# Reading the swaps in a minibinder for a MerR-like protein

The target is a MerR-like DNA binding protein from Micrococcales.

Target sequence: MRTGSLLEWAQLLGVGPDDLPAQTRALVRGVDILDEAIVALRAMLHTCPDRELDRAVMQLERQVAEVAGLLREVHQDVVRELS

Starting binder: HVEEQLRRAEAGVPDNPDGIAALRSMAAAIRAFDEREPQLRELRRHGYRKDEALTRTVEEVKRLLEAIFRIFEGP

The two are predicted to dock like this:
Amino acid sequence: MRTGSLLEWAQLLGVGPDDLPAQTRALVRGVDILDEAIVALRAMLHTCPDRELDRAVMQLERQVAEVAGLLREVHQDVVRELS
Amino acid sequence: HVEEQLRRAEAGVPDNPDGIAALRSMAAAIRAFDEREPQLRELRRHGYRKDEALTRTVEEVKRLLEAIFRIFEGP
């Protein structure tokens, strides 16, 4: 990661160095909301099994976990490069 | 668009408050992702490539949520 490019990108977004992580945190809140939705979907699958829904929820769990990891990487890169 | 999908899916889950709560949370997550997407796209236009995988994965999540909405709508 080139040192000056993240600062330039933060300026292009019209935010200060700390504001980009705040916007990334809003996306993390969306992931947290989905984690709660998955708990509710799993509760429904426990009482009313459905093979199609179970496969979709399993795929959703995998993708949500990947989003959370990628958001953490983006957040850490921005904080490290701007500090 | 997501609001109409939510309404159709809710009509298919008449007696399950857990299902309705889950559908509403999924719609809220889609809105949160959409509200922040332009900032991430602007970073990509200027060469920050690490968010490309994030963008692709978020779109896949949105596709999966829409598929789940359709499961709740029924045939």
């Amino acid at each position: 990661m080139r040192t000056g490019s993240l600062l330039e990108w933060a300026q292009l977004l019209g935010v200060g160095p700390d504001d980009l992580p705040a916007q990334t945190r809003a996306l993390v809140r969306g992931v947290d909301i989905l984690d709660e939705a998955i708990v509710a979907l799993r509760a429904m699958l426990h009482t009313c099994p459905d093979r199609e829904l179970d496969r979709a929820v399993m795929q959703l769990e995998r993708q949500v976990a990947e989003v959370a990891g990628l958001l953490r990487e983006v957040h850490q890169d921005v904080v490290r490069e701007l500090s | 668009h997501v609001e109409e999908q939510l309404r159709r899916a809710e009509a298919g889950v008449p007696d399950n408050p857990d299902g309705i709560a889950a559908l509403r949370s999924m719609a809220a997550a889609i809105r949160a992702f959409d509200e922040r997407e332009p900032q991430l796209r602007e970073l990509r236009r200027h060469g920050y490539r690490k968010d490309e995988a994030l963008t692709r994965t978020v779109e896949e999540v949105k596709r999966l949520l829409e598929a789940i909405f359709r499961i709740f709508e029924g045939p």

Every structure and binding effect described here is a computed prediction, not a measurement.

## 1. Positions 42 and 61

Binder E42, in helix 2, has no steady partner, while V61, in helix 3, rests against target Q63. Could swapping E to Y at position 42 and V to S at position 61 cost some grip?

Yes, the predicted grip loosens sharply, leaving no reliable binding arrangement. Serine may remove useful nonpolar packing, though either swap could be responsible. The start remains the incumbent, the best design so far.

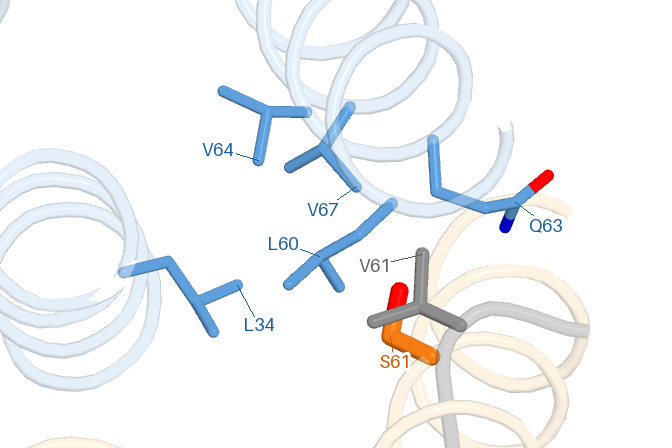
V to S at position 61, with the old side chain gray, the new one orange, and target residues including L60, Q63 and V64 blue. Dashes in these pictures mark polar contacts in a single prediction; the text follows the consensus of the predictions, so the two can differ.

## 2. Position 26

Binder M26, in helix 2, grazes target L34, A37 and L41. Is M to R at position 26 likely to gain or lose affinity?

It is predicted to lose heavily, and no convincing complex forms. This nonpolar patch probably cannot accommodate a buried charge.

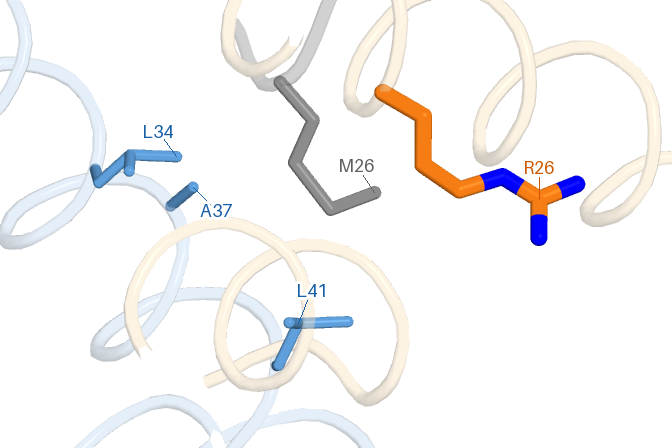
M to R at position 26, overlaid on the earlier design's pose, beside target L34, A37 and L41.

## 3. Positions 16 and 71

Binder loop residue N16 touches target M44, and I71, in helix 3, meets target E52 and L53. How do N to F at position 16 and I to R at position 71 affect affinity?

Predicted affinity falls steeply, and the binder's placement becomes uncertain. Arginine may suit target L53 poorly, but the loop swap could also contribute.

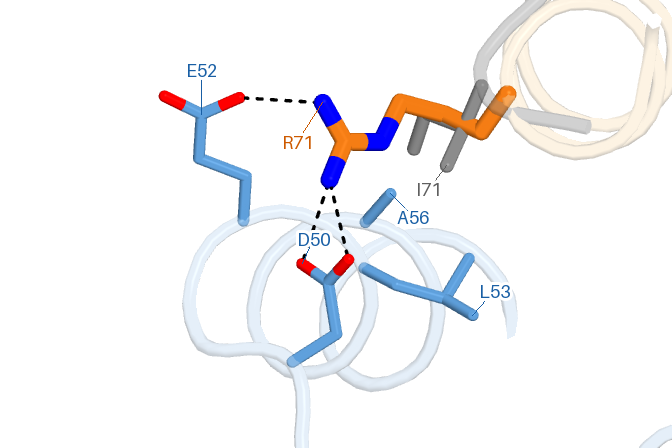
I to R at position 71, near target D50, E52 and L53.

## 4. Position 25

Binder S25, in helix 2, touches target A37. Could S to F at position 25 loosen the binder's hold?

No, the modelled hold tightens, and this candidate becomes the incumbent. The ring spans target I33, E36 and A37, probably burying surface that serine leaves exposed. Binder D18 also gains target A43 and M44, and binder A22 gains target A40.

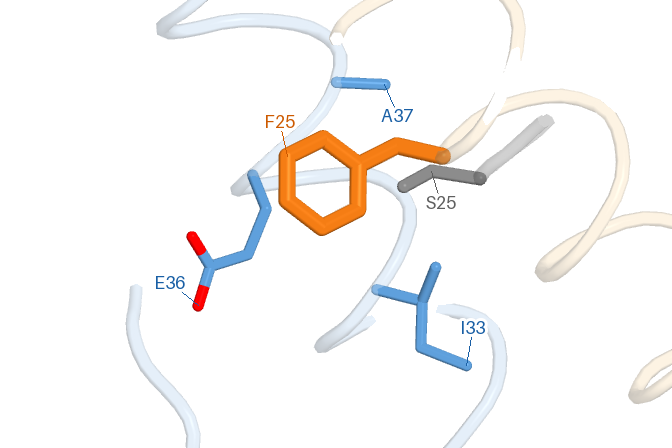
S to F at position 25, with target I33, E36 and A37.

## 5. Position 42

In this incumbent, binder E42 leans on target Q23. Should E to H at position 42 gain or lose affinity?

Likely neither: predicted affinity holds, and the incumbent stays. Histidine only brushes target Q23, while binder Y48 gains a hydrogen bond to target E81. Position 42 seems peripheral.

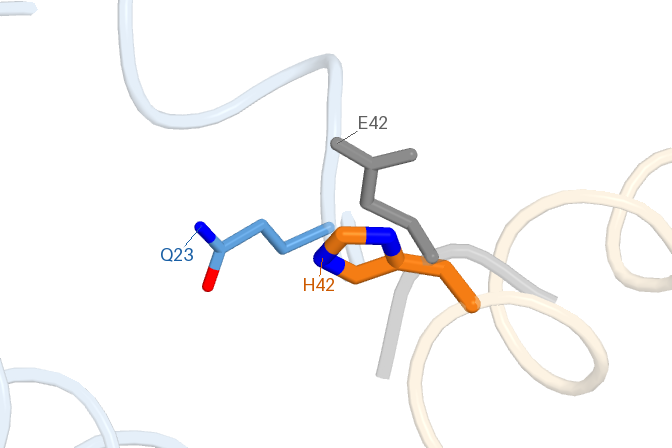
E to H at position 42, beside target Q23.

## 6. Positions 50 and 71

In helix 3, binder K50 touches target E73 and forms a salt bridge with target D77; binder I71 meets target E52 and L53. What do K to Y at position 50 and I to V at position 71 do to affinity?

Computed affinity decreases. Tyrosine hydrogen-bonds to target E73 and D77 and reaches target V74, but gives up the salt bridge. The shorter valine loses target L53. Either loss might outweigh the new contacts.

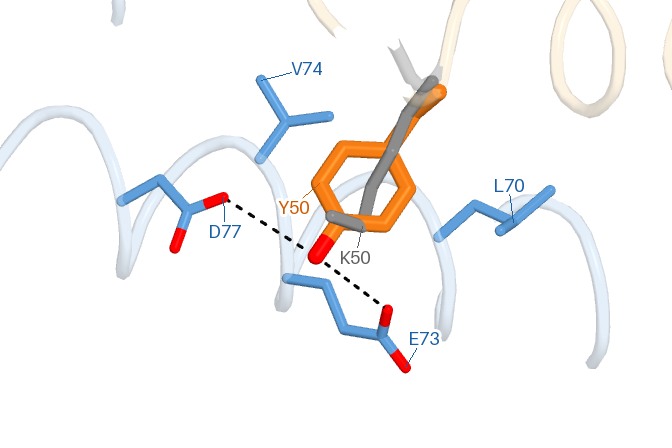
K to Y at position 50, with target E73, V74 and D77.

## 7. Positions 22 and 64

Binder A22, in helix 2, sits against target A40 and L41; L64, in helix 3, covers target Q59, L60 and Q63. Could A to W at position 22 and L to T at position 64 weaken the grip?

Yes, the predicted grip weakens greatly, with no dependable pose. Tryptophan may crowd a small space, threonine may cover too little, or both.

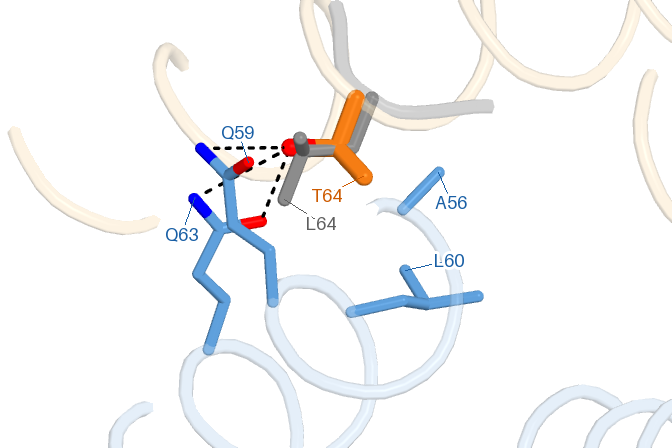
L to T at position 64, with target Q59, L60 and Q63.

## 8. Positions 39 and 64

Binder Q39, in helix 2, contacts target Q23, and L64 lies on target Q59, L60 and Q63. Is affinity likely to rise or fall with Q to F at position 39 and L to I at position 64?

It is expected to hold, so neither swap is kept. Isoleucine preserves leucine's partners, suggesting that similar nonpolar bulk suffices. Phenylalanine reaches target L13, L20 and L27, while binder L43 loses target Q23.

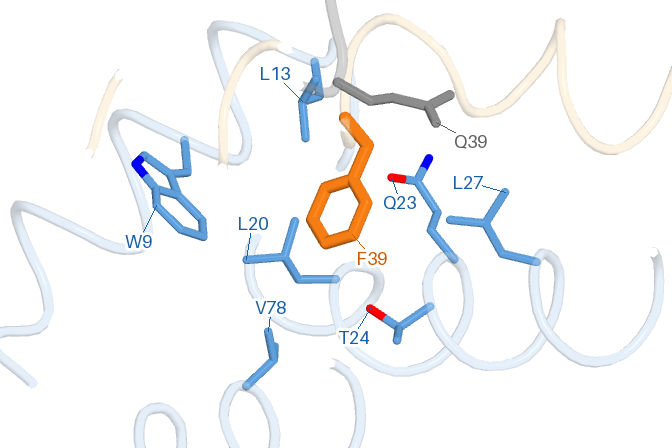
Q to F at position 39, with target L13, L20, Q23 and L27.

## 9. Positions 39 and 68

Binder Q39 touches target Q23, while I68, in helix 3, nestles among target L41, L53 and A56. How does affinity respond to Q to F at position 39 with I to L at position 68?

Predicted affinity drops. Phenylalanine meets target Q23, T24, L27 and L71, but leucine retains only target A56. Since the previous candidate tolerates this phenylalanine, leucine's different branching is the likelier cause.

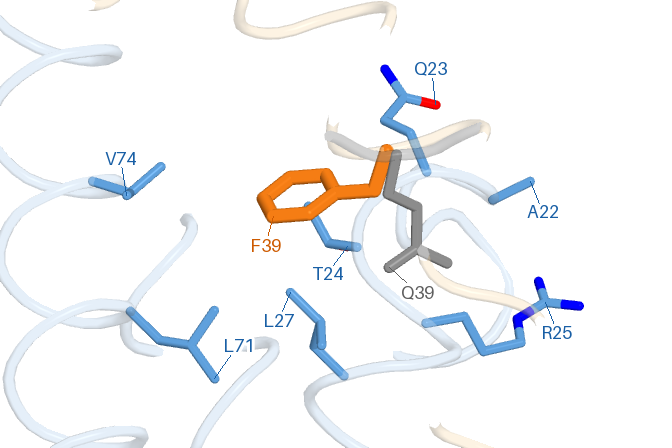
Q to F at position 39, with target Q23, T24, L27 and L71.

## 10. Positions 21 and 68

Binder A21, in helix 2, skims target A40, and I68 contacts target L41, L53 and A56. Could A to P at position 21 and I to R at position 68 cost grip?

Yes, the modelled grip is far weaker, and no clear complex emerges. Proline may disturb the helix, and arginine would bring charge into a nonpolar patch.

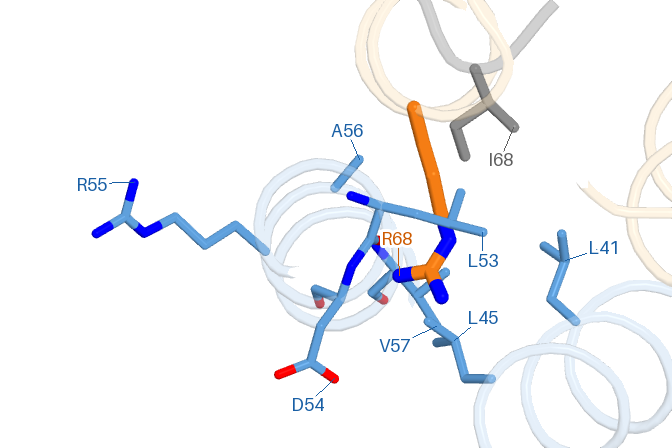
I to R at position 68, overlaid on the earlier design's pose, near target L41, L53 and A56.

## 11. Position 28

Binder A28, in helix 2, touches target I33. Would A to M at position 28 gain or lose affinity?

Probably neither: computed affinity is similar, and alanine stays. Methionine finds only the same partner, so its extra length may add little. Elsewhere, binder L54 picks up target L27.

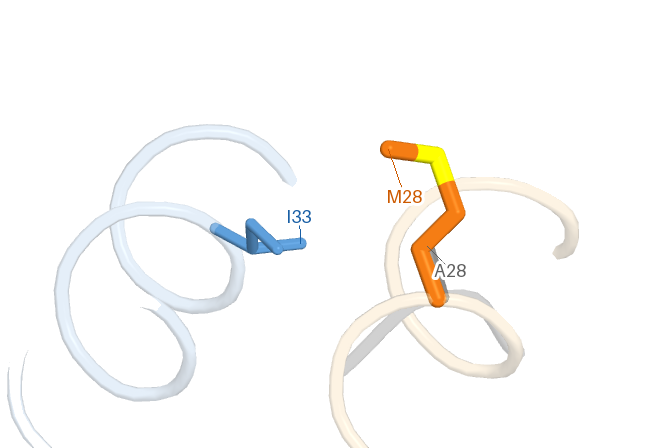
A to M at position 28, beside target I33.

## 12. Positions 25 and 33

Along helix 2, binder F25 covers target I33, E36 and A37, and binder F33 covers target L27, G30 and L34. What is the effect of F to R at position 25 with F to I at position 33?

Predicted affinity plunges, leaving no trustworthy pose. Removing both rings probably strips away broad nonpolar packing, though their shares cannot be separated.

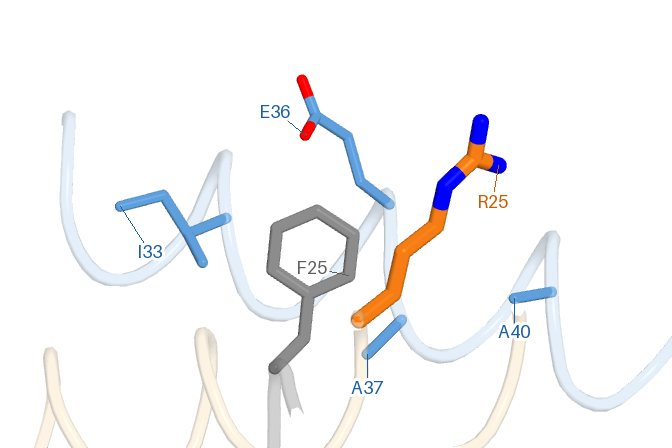
F to R at position 25, with target I33, E36 and A37.

## 13. Positions 18 and 68

Binder D18, early in helix 2, meets target A43 and M44; I68 fits among target L41, L53 and A56. Could D to F at position 18 and I to W at position 68 loosen the hold?

Yes, the predicted hold loosens severely, with no settled placement. Tryptophan may overfill a site that seems sensitive to shape, although phenylalanine could also interfere.

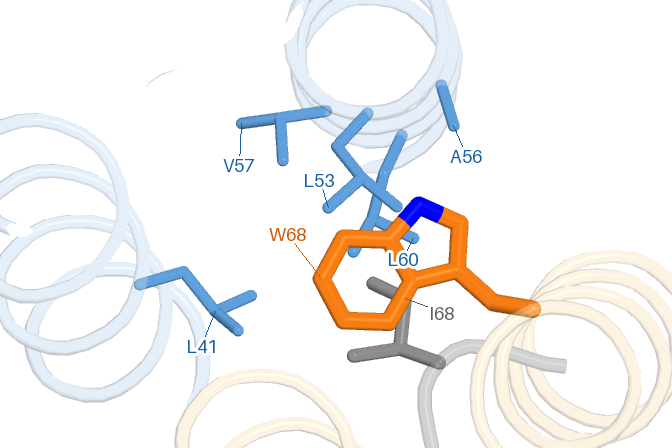
I to W at position 68, with target L41, L53, A56 and L60.

## 14. Positions 51 and 57

In helix 3, binder D51 lacks a steady partner, and T57 touches target E66 and V67. Are D to A at position 51 and T to A at position 57 likely to raise or lower affinity?

They are predicted to raise it, and both join the incumbent. Binder A51 remains without a partner, A57 keeps only target V67, and K50 gains target L70. These contacts explain little; alanine's preference for helices, or less negative charge near an acidic surface, may help.

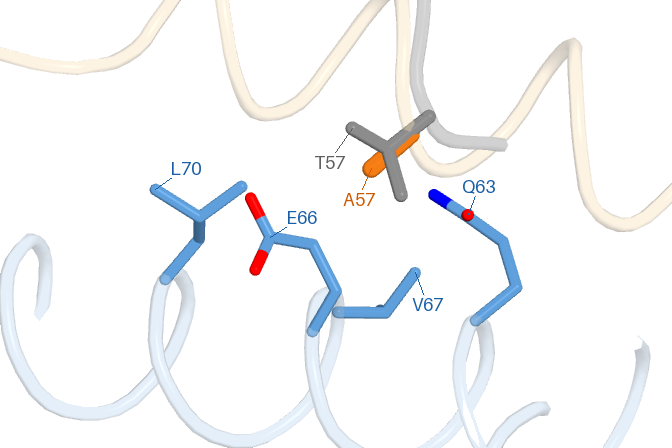
T to A at position 57, with target E66 and V67.

## 15. Positions 18 and 50

Binder D18 touches target A43 and M44, while K50 now lies against target L70 and pairs with the charge of target E73. How do D to S at position 18 and K to R at position 50 change affinity?

No discernible change is predicted, and the incumbent stands. Both replacements keep the same partners, which may explain the tie, although binder F33 loses target L27.

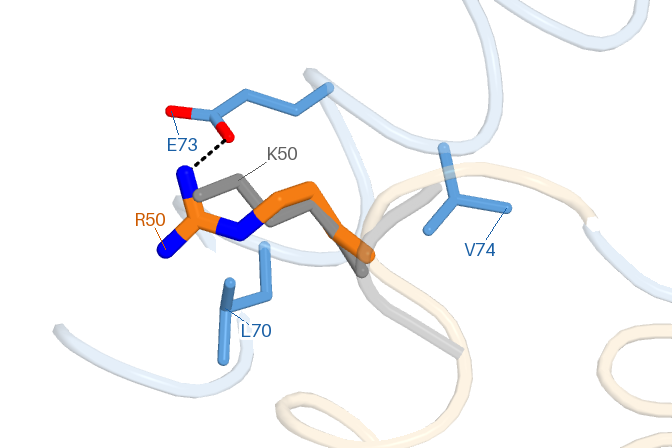
K to R at position 50, with target L70, E73 and V74.

## 16. Positions 46 and 50

Binder H46, late in helix 2, has no lasting contact; K50 meets target L70 and E73. Could H to R at position 46 and K to R at position 50 cost grip?

No, the modelled grip stays about the same, and neither is adopted. Binder R46 reaches target L12, and R50 keeps the salt bridge to target E73 but loses target L70. Binder L43 also loses target Q23, so gains and losses may cancel.

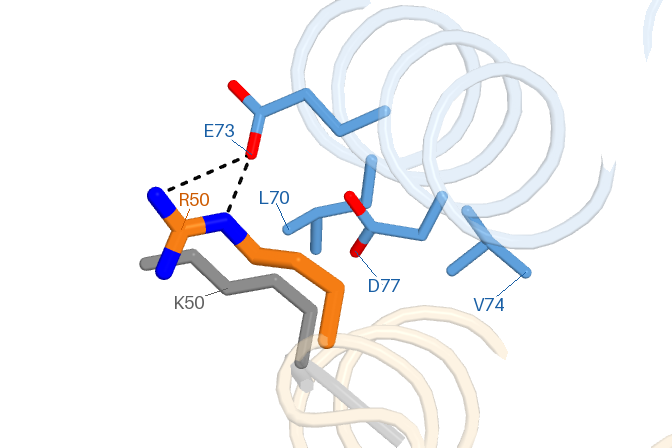
K to R at position 50, with target L70, E73 and D77.

## 17. Position 40

Binder L40, in helix 2, lightly touches target L27. Is L to K at position 40 likely to gain or lose affinity?

It is predicted to lose affinity. Lysine finds no steady partner, binder R36 loses target A26, and binder Y48 no longer rests on target E81. Even a light nonpolar contact may support its neighbors.

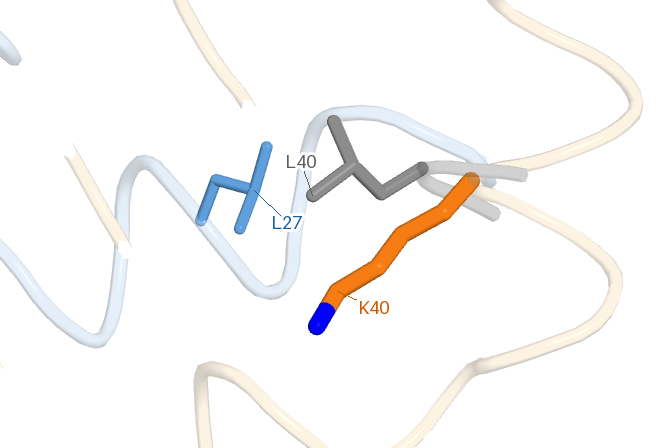
L to K at position 40, beside target L27.

## 18. Positions 54 and 57

In helix 3, binder L54 contacts target L27, L70 and L71, and A57 touches target V67. What do L to M at position 54 and A to F at position 57 do to affinity?

Computed affinity hardly moves, so the incumbent remains. Phenylalanine adds target V31 and Q63, while methionine loses target L71. Binder Y48 and K50 gain polar bonds to target D77, but Y48 leaves target V78 and E81. These trades may balance.

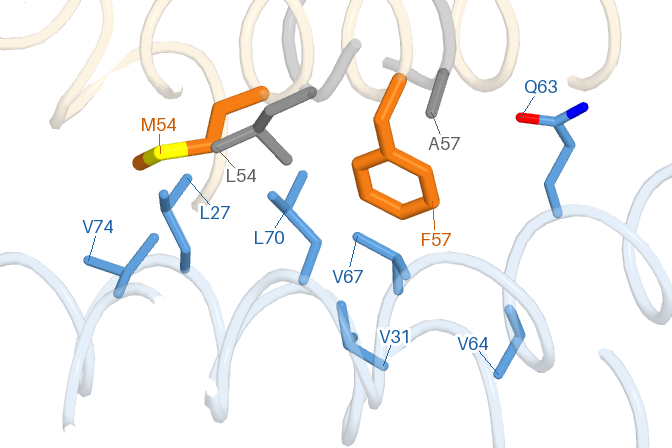
L to M at position 54 and A to F at position 57, with target L27, V31, Q63, V67 and L70.

## 19. Positions 36 and 75

Binder R36, in helix 2, touches target A26 close to the positive target R29; the terminal P75 has no stable contact. Could R to A at position 36 and P to L at position 75 cost grip?

No, the predicted grip tightens, and both swaps are kept. Alanine sits on target A26 and L27, while leucine grazes target M44 and D50. Binder M26 settles against target L41, and Q39 hydrogen-bonds to the backbone of target A22, though binder L43 loses target Q23. Relief of charge repulsion is plausible, but neither swap is tested alone.

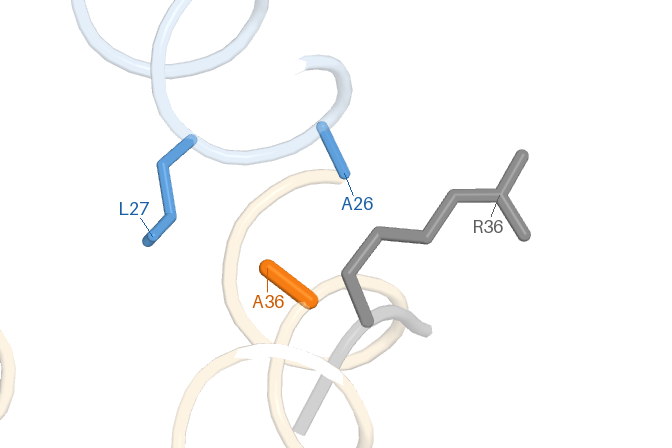
R to A at position 36, with target A26 and L27.

## What the predictions favor

Candidate 19 is the best overall and is predicted to bind far better than the start. It carries F25, A36, A51, A57 and L75.

Final binder: HVEEQLRRAEAGVPDNPDGIAALRFMAAAIRAFDEAEPQLRELRRHGYRKAEALTRAVEEVKRLLEAIFRIFEGL

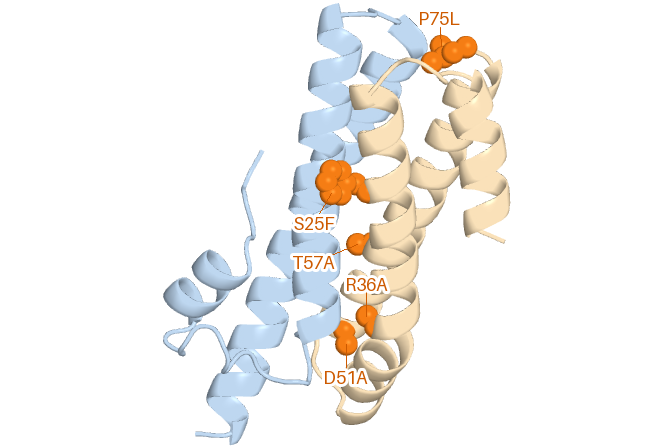
The final complex, with the target pale blue, the binder pale orange, and side chains that differ from the start as orange spheres.

The predictions favor a largely nonpolar face built from two binder helices. On helix 2, that means aromatic rings at 25 and 33, against the target stretch from L27 to A37, and nonpolar side chains at 26 and 40. Paired swaps also suggest keeping 22 small, and 36 small and uncharged beside target R29.

On helix 3, the favored design sets aliphatic side chains at 54, 61, 64, 68 and 71 along the target stretch from L53 to L71, with binder F72 against target L41, M44 and L53. Position 68 appears to prefer isoleucine, whereas 64 accepts leucine or isoleucine and 57 accepts alanine or phenylalanine. Lysine or arginine suits position 50, near target E73 and D77.

The predictions disfavor positive charge at binder positions 26 and 40. Less certainly, they disfavor arginine at 25, 68 or 71, small polar residues at 61 or 64, and tryptophan at 22 or 68. Extra contacts alone do not reliably improve predicted binding.